The binder covers an exposed β-strand edge and the neighbouring helix face of its target, a DUF1869 domain-containing protein. It is a 68-residue minibinder whose second strand pairs with that edge, backbone to backbone. All structures and binding changes here are computed predictions, not laboratory measurements.

Target sequence: MAKIIFTVTTKEVFSEGSQVKEVVDVNVQMEGVNYESPNAADHIASIINRMSERIIKAANIHYMNEWKARSGNTESNTTH

Starting binder: SNVTLEQVEMRPIERWRRNADGRLVFERTFRILHTFRVRPDGRLELVGIRPPIPLGSPEARAALRAAQ

Here is the predicted structure of the unmutated complex.
Amino acid sequence: MAKIIFTVTTKEVFSEGSQVKEVVDVNVQMEGVNYESPNAADHIASIINRMSERIIKAANIHYMNEWKARSGNTESNTTH
Amino acid sequence: SNVTLEQVEMRPIERWRRNADGRLVFERTFRILHTFRVRPDGRLELVGIRPPIPLGSPEARAALRAAQ
């Protein structure tokens, strides 16, 4: 049985002048893969593992976009 | 097309280890630094714009070193 385990941890949040900084670690573990005689599940798990960077980048982009949406709410257009 | 916002600084740590059963575990750790500037009007501004950098490539490592 192949497993992919994502652990997402906020390590630090701090302010520097007019900036807010967040340090987030994403740990990805792949276990239970048969490297000598891989079956379909082992192959698919390996593919997901290779995609993990793209998955994490996409999630981060969505998180940043959510921040933009919250900031944009203070700009709601009132000219109508 | 659409505005795409990509700000990712990743410093992956990759390693093989053996778990308690003696089986191999492949482990990757990605570190993300989010830097936000809160403008006086309340808008969130991304600090820097970077192209997506594939983790583990020599070009990505060189680009990360140059950006620091």
């Amino acid at each position: 049985m192949a497993k992919i385990i994502f652990t997402v941890t906020t390590k630090e949040v701090f302010s520097e002048g007019s900036q807010v900084k967040e340090v987030v670690d994403v740990n990805v573990q792949m276990e239970g893969v048969n490297y000598e005689s891989p079956n379909a599940a082992d192959h698919i798990a390996s593919i997901i593992n290779r995609m993990s960077e793209r998955i994490i980048k996409a999630a981060n982009i969505h998180y940043m976009n959510e921040w933009k949406a919250r900031s944009g709410n203070t700009e709601s257009n009132t000219t109508h | 097309s659409n505005v795409t916002l990509e700000q990712v600084e990743m410093r992956p740590i990759e390693r093989w280890r053996r778990n308690a059963d003696g089986r191999l575990v492949f482990e990757r750790t990605f570190r993300i630094l989010h830097t936000f500037r809160v403008r006086p009007d309340g808008r969130l501004e991304l600090v820097g714009i970077r192209p997506p950098i594939p983790l583990g490539s020599p070009e990505a490592r060189a680009a990360l070193r140059a950006a620091q």

Each variant adds mutations to the incumbent, the best binder so far. Target residues are labelled as such, and all others belong to the binder.

The predicted interface after L5→F, M10→L and F36→W is plausibly less stable. In the starting design, loop residue M10 rests against target I56 and K57, while second-strand F36 meets target W67. The variant has no reliable placement, so crowding by the larger tryptophan is only a guess.

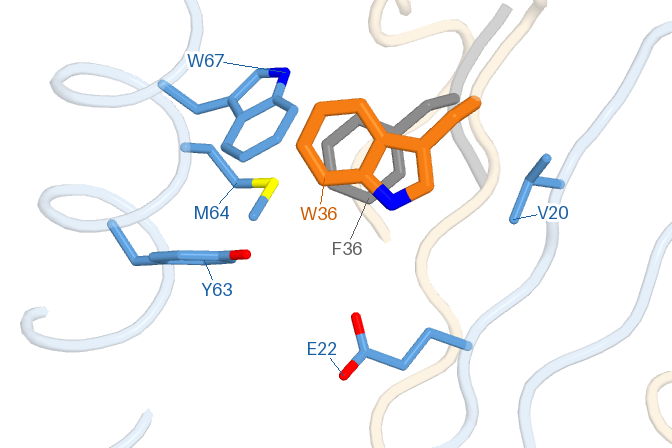
F36→W, with the old side chain gray, the new one orange, and target V20, E22, Y63, M64 and W67 blue. Here and below, any dashes link polar atoms that lie close in one sampled model; only those that persist from model to model count as bonds in the text.

Should the binder carry M10→Q, R43→I and L46→E, its affinity is expected to fall. Polar side chains replace both M10 and third-strand L46, which leans on target M64. Lost hydrophobic contact with the helix is a reasonable inference, though the new pose is uncertain.

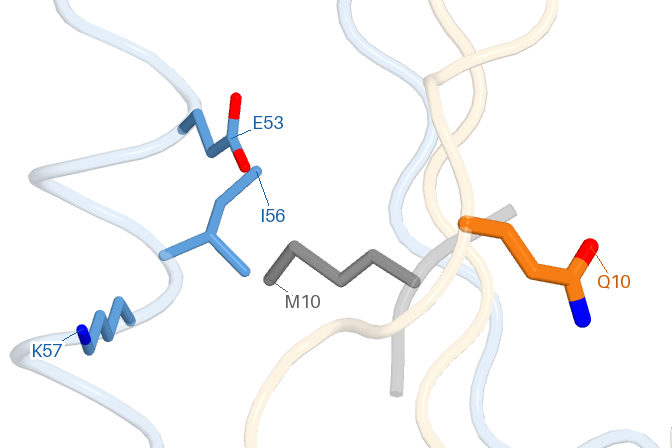
M10→Q beside target E53, I56 and K57.

Under F26→A, E27→M and R28→I, the modelled interface becomes weaker. Along the incumbent's pairing strand, F26 covers target M30 and N49, E27 hydrogen-bonds to target N27, and R28 bonds to target S52 and the target N49 backbone. The replacements lack that bulk or those polar groups, and no dependable pose emerges.

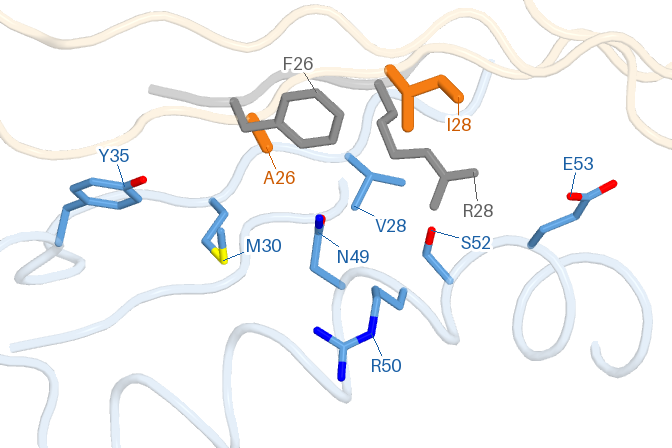
R28→I and F26→A near target V28, M30, N49 and S52.

Between the incumbent and the variant with E6→A, N19→S and L46→K, the better predicted binder is the incumbent. Of these positions, only L46 makes substantial contact. The variant's placement is unresolved, but a charged lysine plausibly suits target M64 less well than leucine.

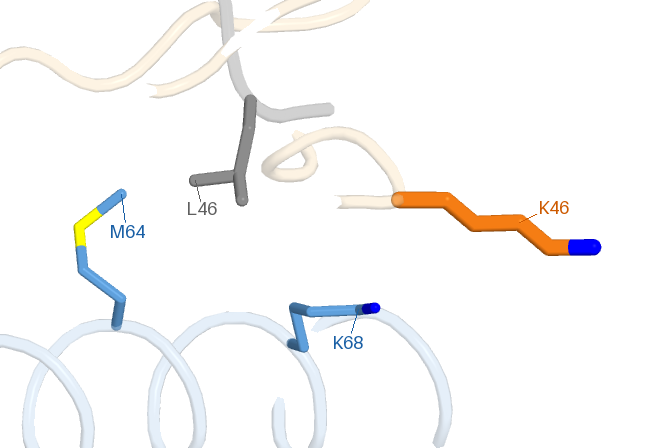
L46→K laid onto the incumbent's pose, with target M64 and K68.

When L24→I, E27→I and G42→A are introduced, predicted binding is weakened. L24 and G42 have little or no contact, whereas isoleucine cannot reproduce the E27 hydrogen bond to target N27. That loss may matter, although there is no trustworthy pose to confirm it.

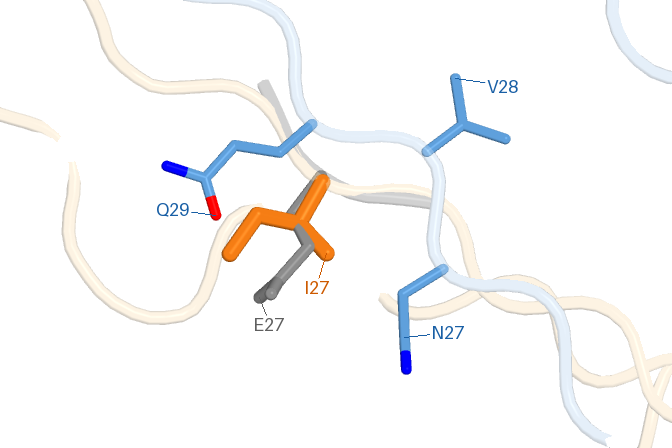
E27→I beside target N27, V28 and Q29.

Computed binding after L5→I, R28→K and L55→V is on par with the incumbent's. Lysine keeps arginine's hydrogen bonds to the target helix, suggesting that either long, positive donor serves, and neither new loop residue makes lasting contact. The starting design remains the incumbent.

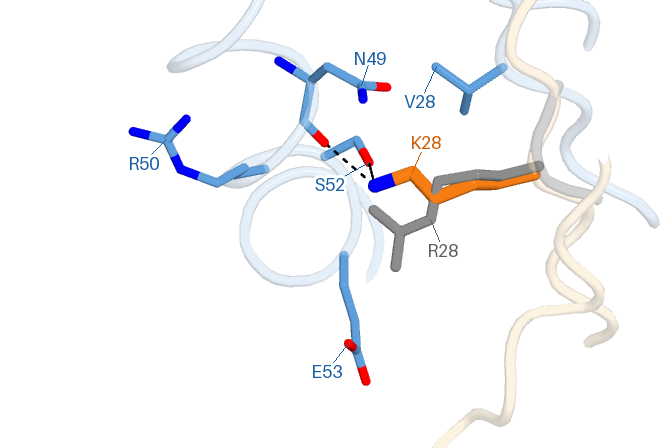
R28→K among target V28, N49, S52 and E53.

The predicted interface after L5→I, F36→Y and R50→K is plausibly more stable, and all three are carried forward. Tyrosine keeps its ring against target W67 and adds hydrogen bonds to target E22 and Y63, a likely benefit of its hydroxyl. The K50 backbone bonds to target N60, while I5 has no steady partner. The pose also shifts, drawing M10 off the helix and giving I32, L46 and I49 new contacts there, so tyrosine cannot take sole credit.

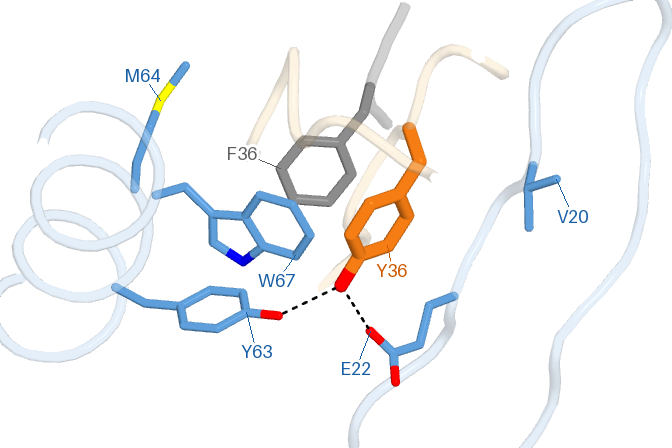
F36→Y among target V20, E22, Y63 and W67.

Should the binder carry R17→F, R23→E and F26→L, its affinity is expected to rise, making this the new incumbent. The contacts do not explain it well: F17 loses a hydrogen bond to target Q29, E23 approaches the like-charged target E31, and L26 keeps only backbone pairing with target M30. Elsewhere, R28 recovers a bond to target S52 lost in the earlier shift.

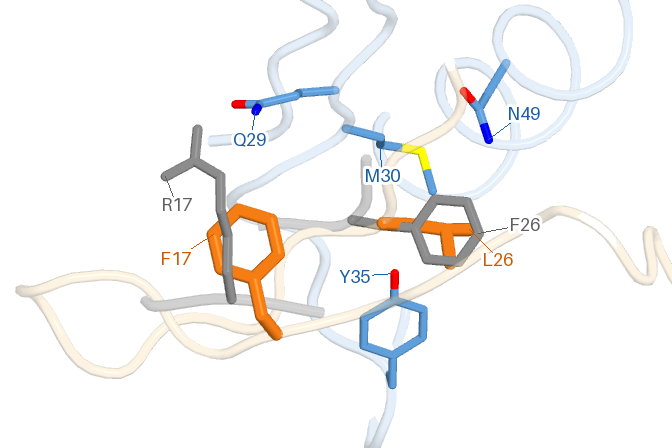
F26→L and R17→F near target Q29, M30, Y35 and N49.

Under E14→D, Y36→R and L46→E, the modelled interface becomes much weaker. E14 has no regular partner, but Y36 and L46 both engage target Y63 and W67. Putting charges on this largely nonpolar patch probably disrupts it, and the variant cannot be placed with confidence.

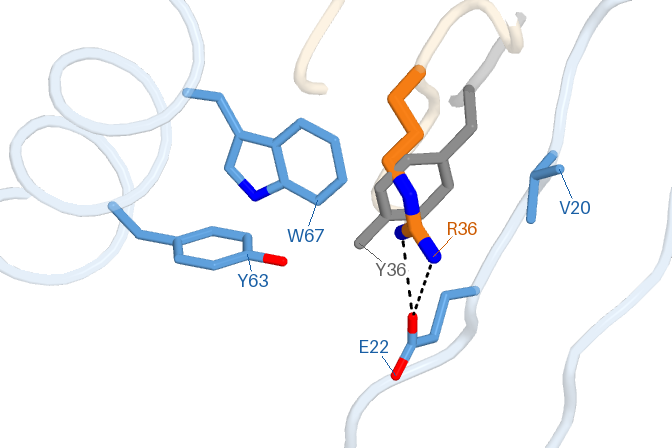
Y36→R beside target V20, E22, Y63 and W67.

Between the incumbent and the variant with R11→K, L26→T and R31→K, prediction favors the incumbent. Position 11 stays out of contact, and T26 preserves backbone pairing. K31 retains the salt bridge to target D25 but gives up arginine's packing against target V23, so charge may be only part of this position's job.

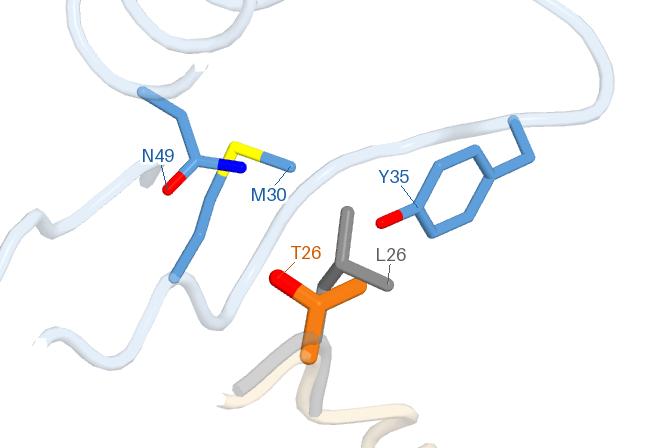
L26→T near target M30, Y35 and N49.

When R11→K, V25→T and I49→V enter the incumbent, computed binding is weakened. T25 still lies against target Q29 and E31. Third-strand I49 spans target N60, I61 and M64, whereas the shorter valine reaches only the methionine, a plausible source of the loss.

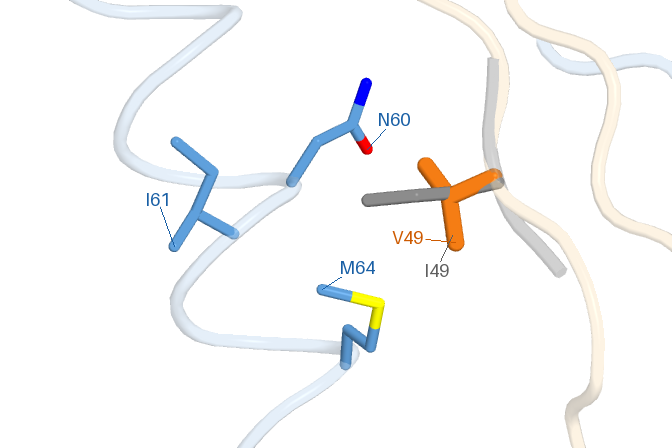
I49→V facing target N60, I61 and M64.

Predicted binding after V8→Y, P12→S and T29→R roughly matches that of the incumbent, which stays. Neither loop position holds the target. R29 gives up threonine's hydrogen bond to target N27, perhaps offset by new bonds from N19 to target E31 and from R28 to the target R50 backbone.

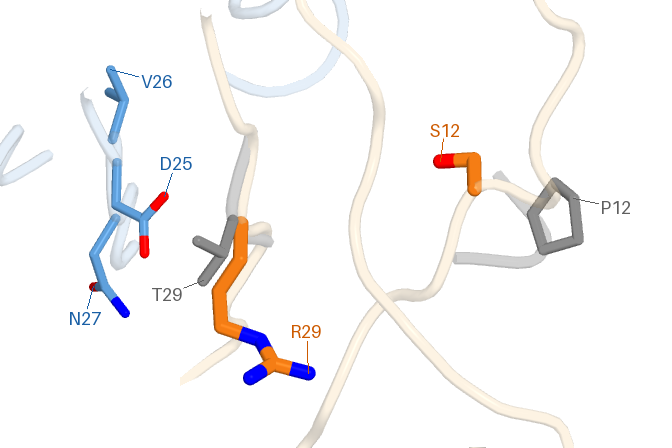
T29→R and P12→S, with target D25, V26 and N27.

The modelled interface after E23→M, R39→Y and L46→P is plausibly less stable. M23 removes the like-charge pairing with target E31, and position 39 stays free. P46, however, loses contact with target Y63, and H34 loses a hydrogen bond to target E22. Proline lacks a backbone NH and may distort the third strand.

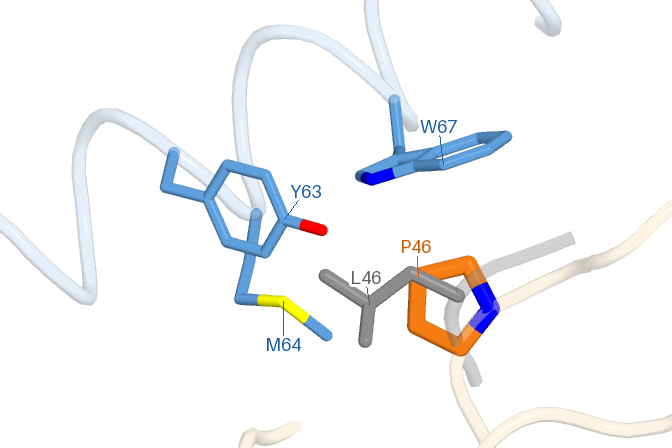
L46→P facing target Y63, M64 and W67.

Should the binder carry R28→E, T29→S and I32→R, its affinity is expected to fall sharply. Glutamate cannot donate the hydrogen bonds that R28 offers the helix, and arginine puts a charge where I32 nestles against target I56 and N60. Either could be costly, but no reliable pose is available to tell.

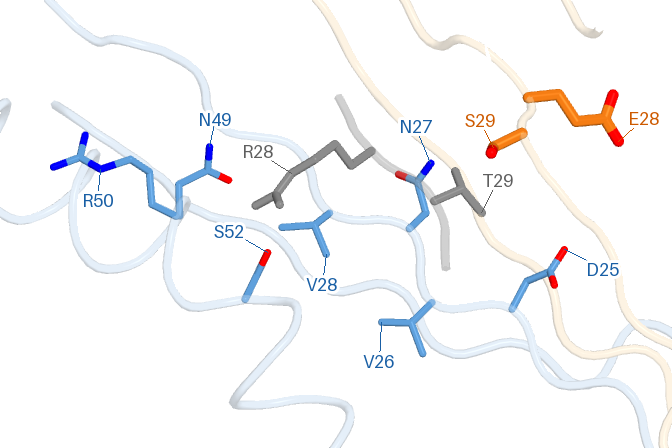
R28→E and T29→S laid onto the incumbent's pose, near target D25, N27, N49 and S52.

Under V8→A, L26→D and E27→Q, the predicted interface becomes neither stronger nor weaker, and the incumbent stays. Position 8 remains unengaged. D26 keeps the backbone pairing and adds a hydrogen bond to target N49. Q27 preserves the bonds to target N27 and Q29, suggesting that polarity matters more than charge at position 27.

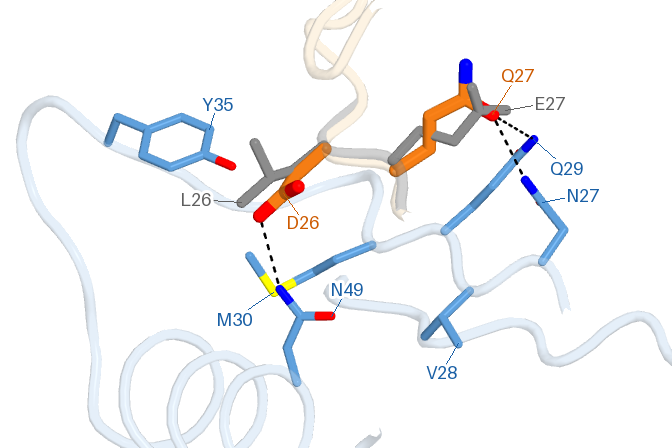
L26→D and E27→Q near target N27, Q29, M30 and N49.

Between the incumbent and the variant with F30→L, I49→L and K50→R, the better predicted binder is the incumbent, by far. F30 bridges strand and helix, touching target V28, E53 and I56, but leucine misses the valine. L49 leaves isoleucine's partners for target K68, and R50 loses the backbone bond to target N60. These losses probably compound.

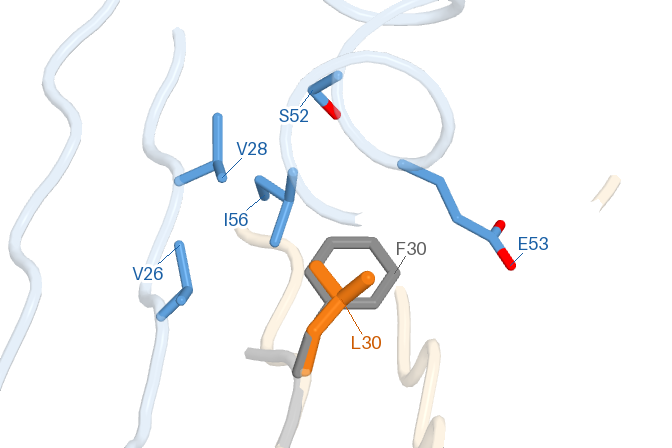
F30→L among target V26, V28, E53 and I56.

When I13→S, T29→I and P52→A are introduced, predicted binding is improved, and all three are kept. I29 trades the hydrogen bond to target N27 for packing, and its β-branched shape suits a strand. S13 makes no steady contact, and A52 gives up proline's hold on target I56 and K57. Meanwhile V3 and I5 settle onto the helix, so the gain may be partly indirect.

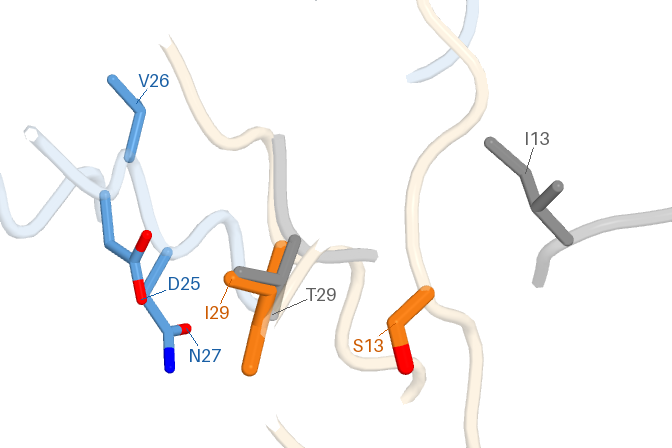
T29→I and I13→S, with target D25, V26 and N27.

This last variant is the best overall, with a confidently modelled interface and far better predicted binding than the starting design.

Final binder: SNVTIEQVEMRPSERWFRNADGELVLERIFRILHTYRVRPDGRLELVGIKPAIPLGSPEARAALRAAQ

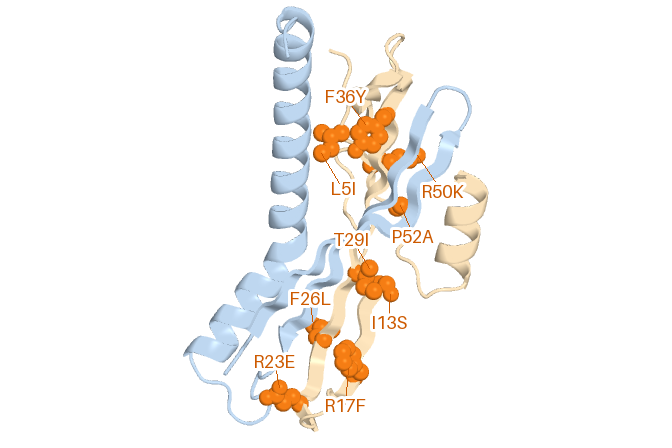
The final complex, with the target pale blue, the binder pale orange, and side chains that differ from the start as orange spheres.

The predictions favor a binder strand paired along target S18 to M30, with side chains that also reach the helix. Because mutations always come in groups, individual preferences remain inferences. They point to phenylalanine at 30 to bridge strand and helix, tyrosine at 36 to pack and hydrogen-bond together, a positive donor at 28, glutamate or glutamine at 27, and arginine at 31. On the third strand, leucine at 46 and isoleucine at 49 suit the helix face from target N60 to W67.

Positions 26 and 29 appear more permissive, though not every replacement fares equally well. The predictions discourage charge or proline at 46, arginine at 32 or 36, tryptophan at 36, an acid at 28, nonpolar side chains at 27 or 28, and smaller ones at 30 or 49.